Substitutions in an antibody Fv against a DUF4258 domain-containing protein

The target is a DUF4258 domain-containing protein from unclassified candidate division KSB1.

Target sequence: MAPVPEKILWLVSRGYIEFSGKGYKQLFAGPYDEDDVKNAILFGQVVKKERDETKVAKHKYTIIGPAQNGVSLYCCGKIRKKISGEEYFIITFHDDKS

Starting Fv, with VH and VL each numbered sequentially: VH: QVQLVQSGAEVKKPGASVKVSCKASGYIRTVKLIHWVRQAPGQGLEYMGWIPLRRGLANYAQKFQGRVTMTRDTSISTVYMEVRRLRSDDTAVYYCATIRRTDSVWGQGTLVTVSS VL: DIVMTQSPSSLSASVGDRVTITCRASQNINNRLHWYQHEPGKAPKLLIYAASNLKGGVTSRFSGSGSGTDFTLTISTLQPEDFATYYCLQYYSDVGTFGGGTKVDIK

This is the structural model for those sequences.
């Protein structure tokens, strides 16, 4: 397990966080909101770092950390560049049953 | 904080359409999803669907599939909910809402009256 | 869409009573159920998330239990401020469904 990269921490702490379509359904369907996902990233650890299948030299991060109520969340995301700057893009998140 | 302001009350005839707007203001960076809920006179809350504020597809309750369309104008942080082929039993107060575990914000409601 | 059957539709109780409200889902929804308190003219207030978790800032008189298809909201010692209508909301499918509501009147 490794610390969350400083760039990800900075983006998340500043509210530069966005969600995939699947992520939006998980926000809708789950008891955990954006603040829970932020907390899990800010106080979590990287358990897996993978090459993004669509981009050379880009990575996806699997981060496990606590929701605001202390339950472990699984968060898979990546840094994504857009016209207004960079954001941390959540691909999927859910409670960590492992 | 976040405020949701809806368009004004409307009176429509059966068969017409109505389009209600919901504008988010304040800390809108925290607004990801807008839910639509209605309450007919003397009835409970009825869930209609949700739309992401910035990107992604709307999701509709089955009762409203084909009659309801949710759209957005991201440049003004506004979502729209349109009900087509109105019937008298569509008379209700229509609410937009954003819901978070520690914070929930509801629009003021829009009364839509369908009468001939 | 999943149908939520809530009961009773209304009840009257005295301050200090234990109040129980139930919701039954038309299919297994695991623990994907919220409980809301609603007074007309005010925003609905989230009380219980994921069937049994008390939302921060909500009085511990409220508790939730159940999973699968049968769920219960309990008010252990009814207070005057608890006069409201209560709703369950399932969020297991792609869209939510409210129960029909339970209006709680104080005798």
């Amino acid at each position: 397990m490794a610390p969350v990269p400083e760039k990800i921490l900075w983006l998340v702490s500043r509210g530069y966080i966005e969600f995939s379509g699947k992520g939006y359904k998980q926000l809708f369907a789950g008891p955990y909101d954006e603040d829970d996902v932020k907390n899990a990233i800010l106080f979590g650890q990287v358990v897996k770092k993978e090459r993004d299948e669509t981009k050379v030299a880009k990575h996806k991060y699997t981060i496990i950390g606590p929701a605001q109520n202390g339950v472990s969340l699984y968060c898979c995301g990546k840094i994504r560049k857009k016209i207004s700057g960079e954001e941390y893009f959540i691909i999927t998140f859910h409670d960590d049953k492992s | 904080q976040v405020q949701l302001v809806q368009s004004g009350a409307e009176v429509k005839k059966p068969g017409a359409s109505v389009k209600v707007s919901c504008k988010a203001s304040g800390y809108i960076r925290t607004v990801k999803l807008i839910h639509w809920v209605r309450q007919a006179p003397g009835q409970g809350l009825e869930y209609m669907g949700w739309i992401p504020l910035r990107r992604g597809l709307a999701n509709y309750a089955q009762k409203f599939q084909g009659r309801v369309t949710m759209t957005r104008d991201t440049s003004i942080s506004t979502v729209y909910m349109e009900v087509r082929r109105l019937r008298s039993d569509d008379t209700a107060v229509y609410y937009c809402a954003t819901i978070r575990r520690t914070d929930s914000v509801w629009g003021q409601g829009t009364l839509v009256t369908v009468s001939s | 869409d999943i149908v939520m059957t809530q009961s009773p539709s209304s009840l009257s109780a005295s301050v200090g009573d234990r109040v129980t409200i139930t919701c039954r889902a038309s299919q297994n929804i695991n623990n994907r159920l919220h409980w809301y308190q609603h007074e007309p003219g005010k925003a609905p207030k989230l009380l219980i998330y994921a069937a049994s978790n008390l939302k921060g800032g909500v009085t511990s008189r409220f508790s939730g239990s159940g999973s699968g298809t049968d769920f219960t909201l309990t008010i252990s010692t009814l207070q005057p401020e608890d006069f409201a209508t209560y709703y369950c909301l399932q969020y297991y499918s792609d869209v939510g469904t409210f129960g029909g509501g339970t209006k709680v009147d104080i005798k």

All structures and binding effects here are computed rather than measured, and could be mistaken.

With VH R100Y, the modelled complex seems more loosely bound. In the template, the best design so far, this CDR-H3 arginine forms a salt bridge with target D35. The mutant cannot be placed reliably on the target, so its contacts are unknown, but a neutral tyrosine probably gives up a useful charge pair.

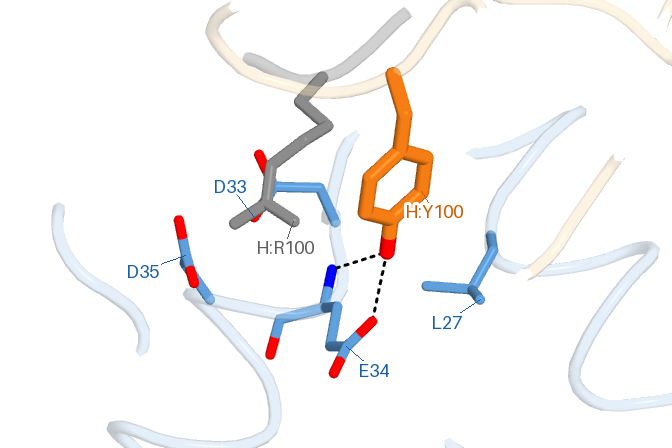
VH R100Y near target D33, E34 and D35, with the old side chain in gray, the new one in orange and target residues in blue. Here and below, any dashes link polar atoms that lie close in one sampled model; the text follows the consensus of the predictions, so the two can differ.

Where VL R32V is made, predicted affinity slips. The CDR-L1 arginine only grazes target A29, G30 and P31, and the mutant has no dependable binding position. Valine may be too short and nonpolar for a loop whose main polar groups are backbone atoms.

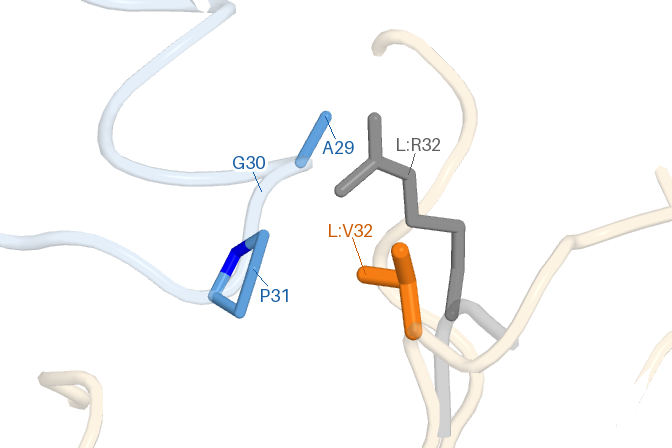
VL R32V beside target A29, G30 and P31.

The VL G96S mutant is predicted to bind more weakly than the template. This CDR-L3 glycine lies at the edge of target F28, and the serine version yields no trustworthy complex. Even a small side chain may crowd the site or restrict a backbone shape that glycine allows.

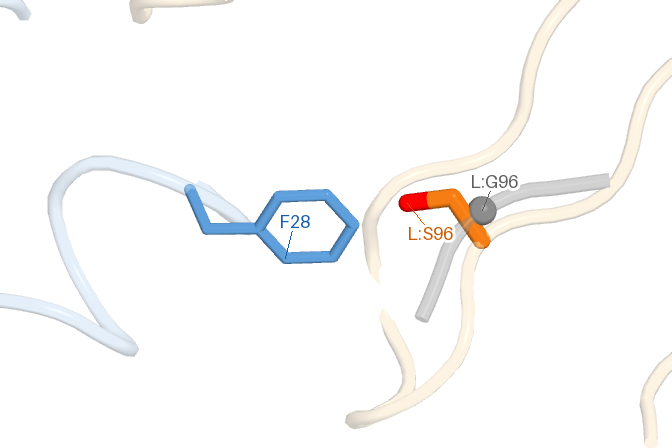
VL G96S near target F28, with the mutant laid onto the template's pose.

The VH N59D form is expected to grip the target less tightly. The CDR-H2 asparagine brushes target K25, so an aspartate might seem a natural partner, yet the mutant's placement is uncertain. The contacts do not explain the loss, but a nearby opposite charge is no guarantee of a salt bridge.

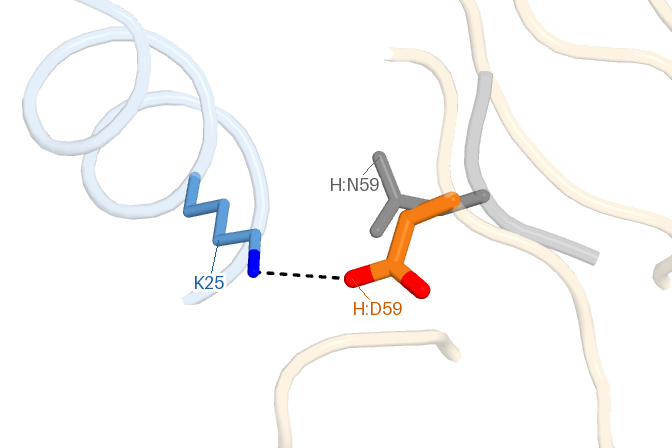
VH N59D beside target K25.

With VH P52F and VH R54Y together, the predicted complex seems looser. In the template's CDR-H2, P52 rests against target Y24 and R54 pairs with target E18. No convincing arrangement emerges for the mutant. Added bulk, the loss of proline's rigidity or the missing charge could be responsible, and the pair cannot tell us which.

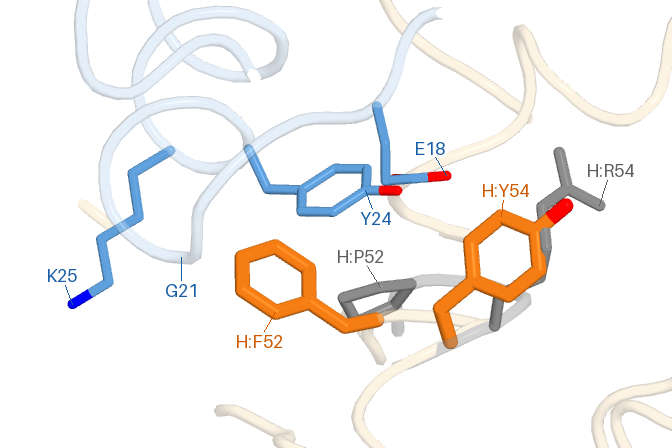
VH P52F and R54Y near target E18, G21, Y24 and K25, with the mutant laid onto the template's pose.

Where VL V95T is made, computed affinity climbs. Threonine keeps valine's branched shape while adding a hydroxyl, and both only skim target F28 from CDR-L3. The differences appear elsewhere: VH R101 trades its backbone hydrogen bond with target D33 for a bond to the backbone of target P31, and VH K32 stops packing against target Y24. These shifts do not clearly explain the gain. The mutant becomes the template.

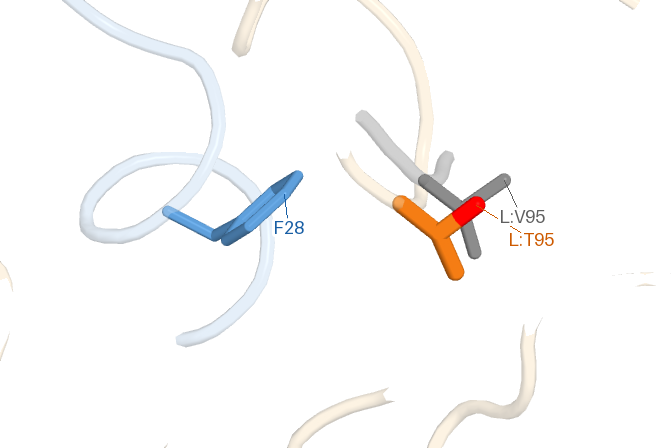
VL V95T beside target F28.

Set against this template, the VH K32R mutant is predicted to bind about the same. The CDR-H1 lysine hydrogen-bonds to the backbone of target I17, lies against target F19, L27 and E34, and forms a salt bridge with E34. Arginine keeps all this, adding a salt bridge to target E18 and packing against target Y24. Extra contacts need not mean extra affinity, and the template stays unchanged.

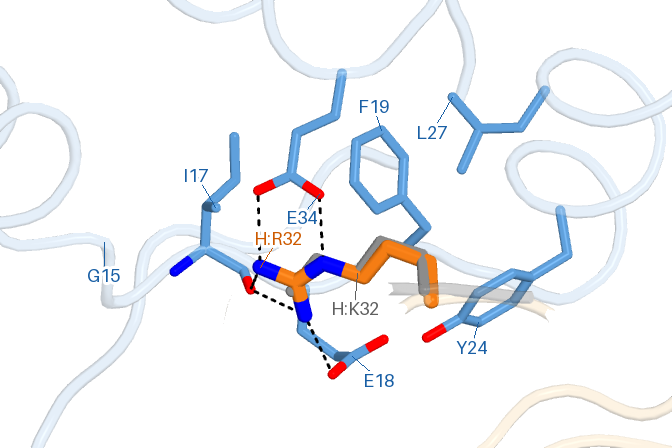
VH K32R among target I17, E18, F19, Y24, L27 and E34.

The form carrying both VH T30N and VH K32R grips the target more tightly in the prediction. In CDR-H1, threonine 30 only grazes target E34, whereas the asparagine hydrogen-bonds to target D35. VH R32 makes the same contacts as in the previous mutant, plus a hydrogen bond to target Y24. Since K32R alone changes little, the asparagine probably makes the difference, its amide reaching an acid that threonine misses, though it may need the arginine beside it. Both substitutions enter the template.

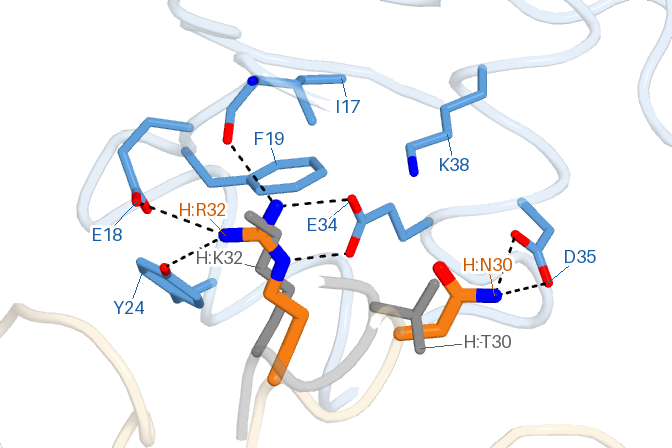
VH T30N and K32R near target I17, E18, F19, Y24, E34 and D35.

With VH R32F and VL G96T, the modelled complex seems far more loosely bound, and its geometry is unreliable. Phenylalanine cannot reproduce the arginine's salt bridges to target E18 and E34 or its side-chain hydrogen bonds. Threonine, meanwhile, replaces the glycine near target F28, where serine is already unfavorable. Either substitution could do damage, and their shares are unknown.

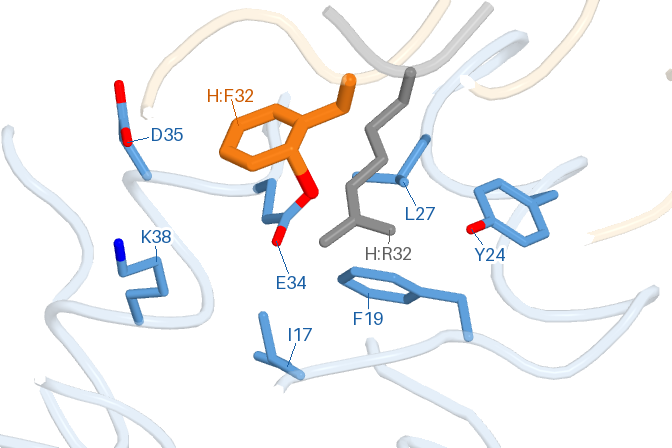
VH R32F among target I17, F19, Y24, L27, E34 and D35.

Where VH R54N and VL D94F are made together, predicted affinity falls sharply. The template has salt bridges from VH R54 to target E18 and from VL D94, in CDR-L3, to target K25, which the aspartate also packs against. The mutant finds no credible fit. Both replacements are neutral, so lost charge pairing is a plausible cause, although neither is tested alone.

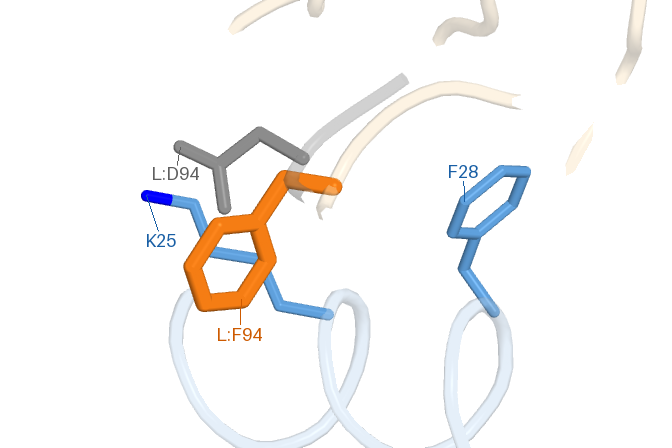
VL D94F near target K25 and F28.

The VL G96R mutant is predicted to bind far more weakly than the template. A long, charged side chain replaces the glycine bordering target F28, and no reliable complex results. Every mutant with a side chain here fares worse, which suggests that CDR-L3 needs glycine's small size or flexibility.

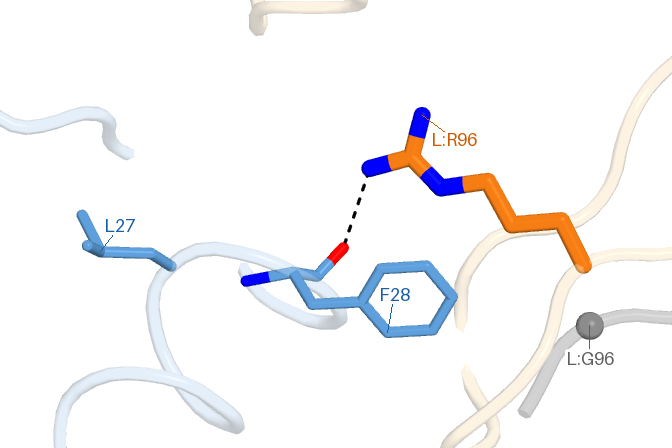
VL G96R near target L27 and F28.

The VL Y91R form is expected to grip the target far more tightly. The CDR-L3 tyrosine packs against target F28 and A29. Arginine gives up the A29 contact, but still lies along F28 and now hydrogen-bonds to its backbone. Target F28 sits near the end of a helix, where free carbonyl oxygens welcome a positively charged donor, which may explain the gain. In addition, VL R32 gains a hydrogen bond to the backbone of target G30, and VH R55 settles against target Y24. This mutant becomes the template.

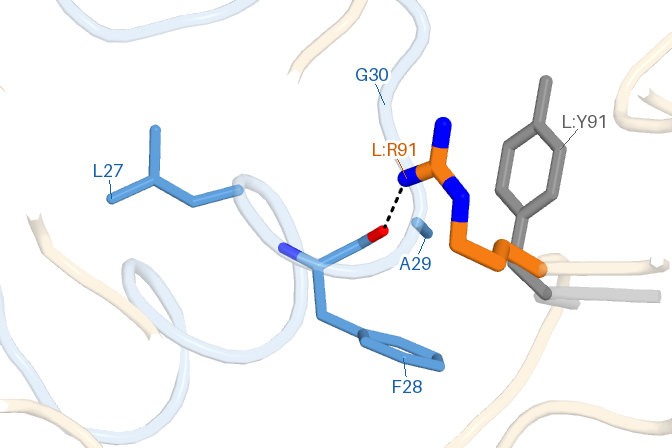
VL Y91R near target L27, F28, A29 and G30.

With VH R101W, the computed complex seems about as tightly bound. The CDR-H3 arginine packs against target P31, hydrogen-bonds to its backbone and forms a salt bridge with target D36. Tryptophan loses the salt bridge but retains a bond to that backbone and spreads across target A29, G30 and P31. Broader packing apparently offsets the missing charge. The template keeps arginine.

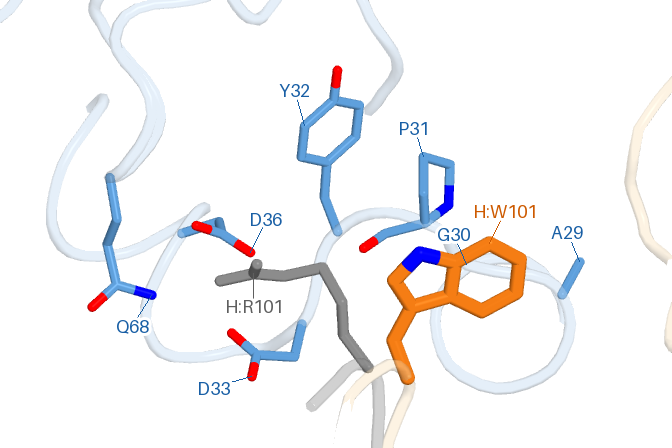
VH R101W near target A29, G30, P31, Y32, D33 and D36.

Where VL T95Y is made, predicted affinity is essentially preserved. Despite its size, tyrosine only skims target F28, just as threonine does. The position seems to have room for a ring without gaining useful contact from it, and threonine stays.

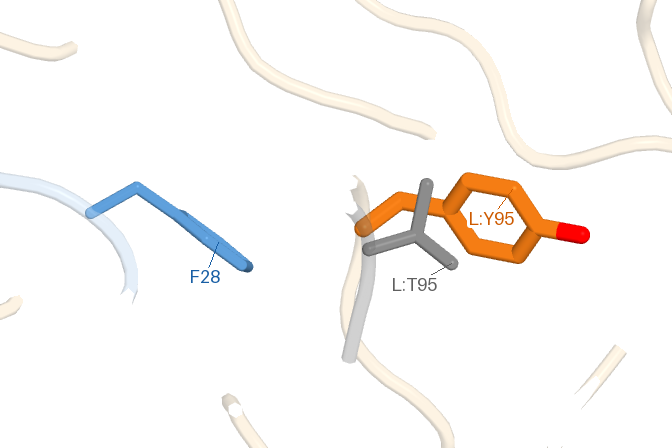
VL T95Y beside target F28.

The mutant combining VH L33I and VL K55A is predicted to bind more tightly than the template. In CDR-H1, isoleucine covers the same hydrophobic patch as leucine, formed by target Y24, L27 and F28. Neither lysine nor alanine at VL 55, in CDR-L2, touches the target consistently. Elsewhere, VL Y49 and A50 pack against target P31 and VH R101 against target N69, while packing is lost between VH Y47 and target F28 and between VL D94 and target K25. The Fv may be seated slightly differently, but neither substitution can be credited alone. Both are kept.

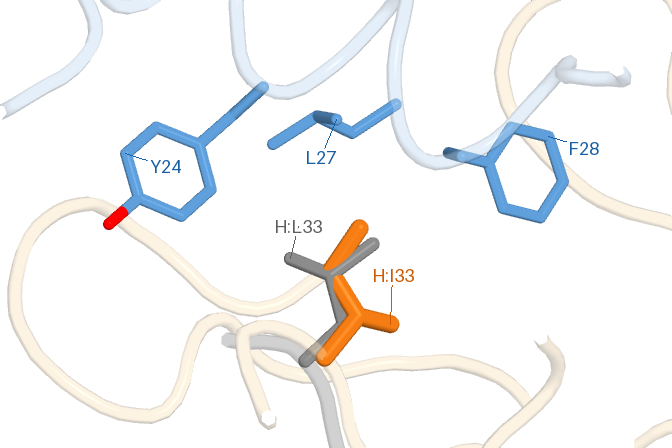
VH L33I against target Y24, L27 and F28.

This mutant is the best design overall, carrying VH T30N, K32R and L33I with VL K55A, Y91R and V95T. Its interface is modelled with confidence, and it is predicted to bind far more tightly than the starting Fv.

Final sequence: VH: QVQLVQSGAEVKKPGASVKVSCKASGYIRNVRIIHWVRQAPGQGLEYMGWIPLRRGLANYAQKFQGRVTMTRDTSISTVYMEVRRLRSDDTAVYYCATIRRTDSVWGQGTLVTVSS VL: DIVMTQSPSSLSASVGDRVTITCRASQNINNRLHWYQHEPGKAPKLLIYAASNLAGGVTSRFSGSGSGTDFTLTISTLQPEDFATYYCLQRYSDTGTFGGGTKVDIK

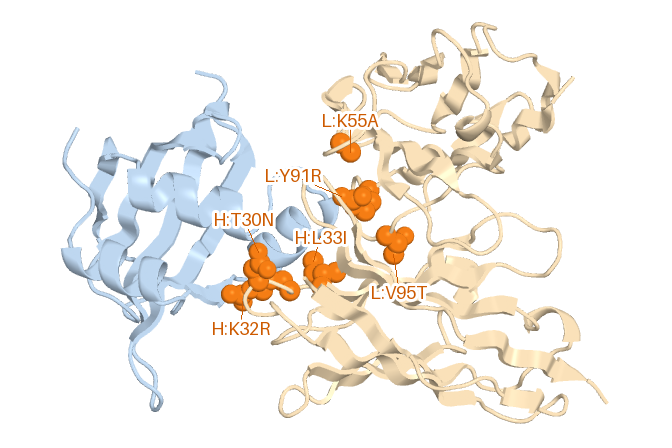
The whole final complex, with the target in pale blue, the Fv in pale orange and side chains that differ from the start as orange spheres.

Against this target, the predictions favor a hydrophobic center surrounded by well-placed polar groups. VH I33, H35, W50 and P52 cover the patch formed by target Y24, L27 and F28, while VL Y49 and A50 meet target P31. The acidic rim suits a long, positive side chain at VH 32, where arginine reaches target E18 and E34, together with asparagine at VH 30 for target D35. Exposed backbone at target F28 and G30 suits arginines at VL 91 and VL 32, and target K25 pairs with VL D94. There is more freedom at VH 101, which accepts arginine or tryptophan, and at VL 95, where threonine is preferred to valine and tyrosine does about as well.

The predictions argue against any of the tested side chains at VL G96, valine at VL 32, aspartate at VH 59 and tyrosine in place of VH R100. Aromatic replacements at VH 32, VH 52 and VL 94, and removal of the charge at VH 54, also look risky, although that evidence comes only from paired substitutions.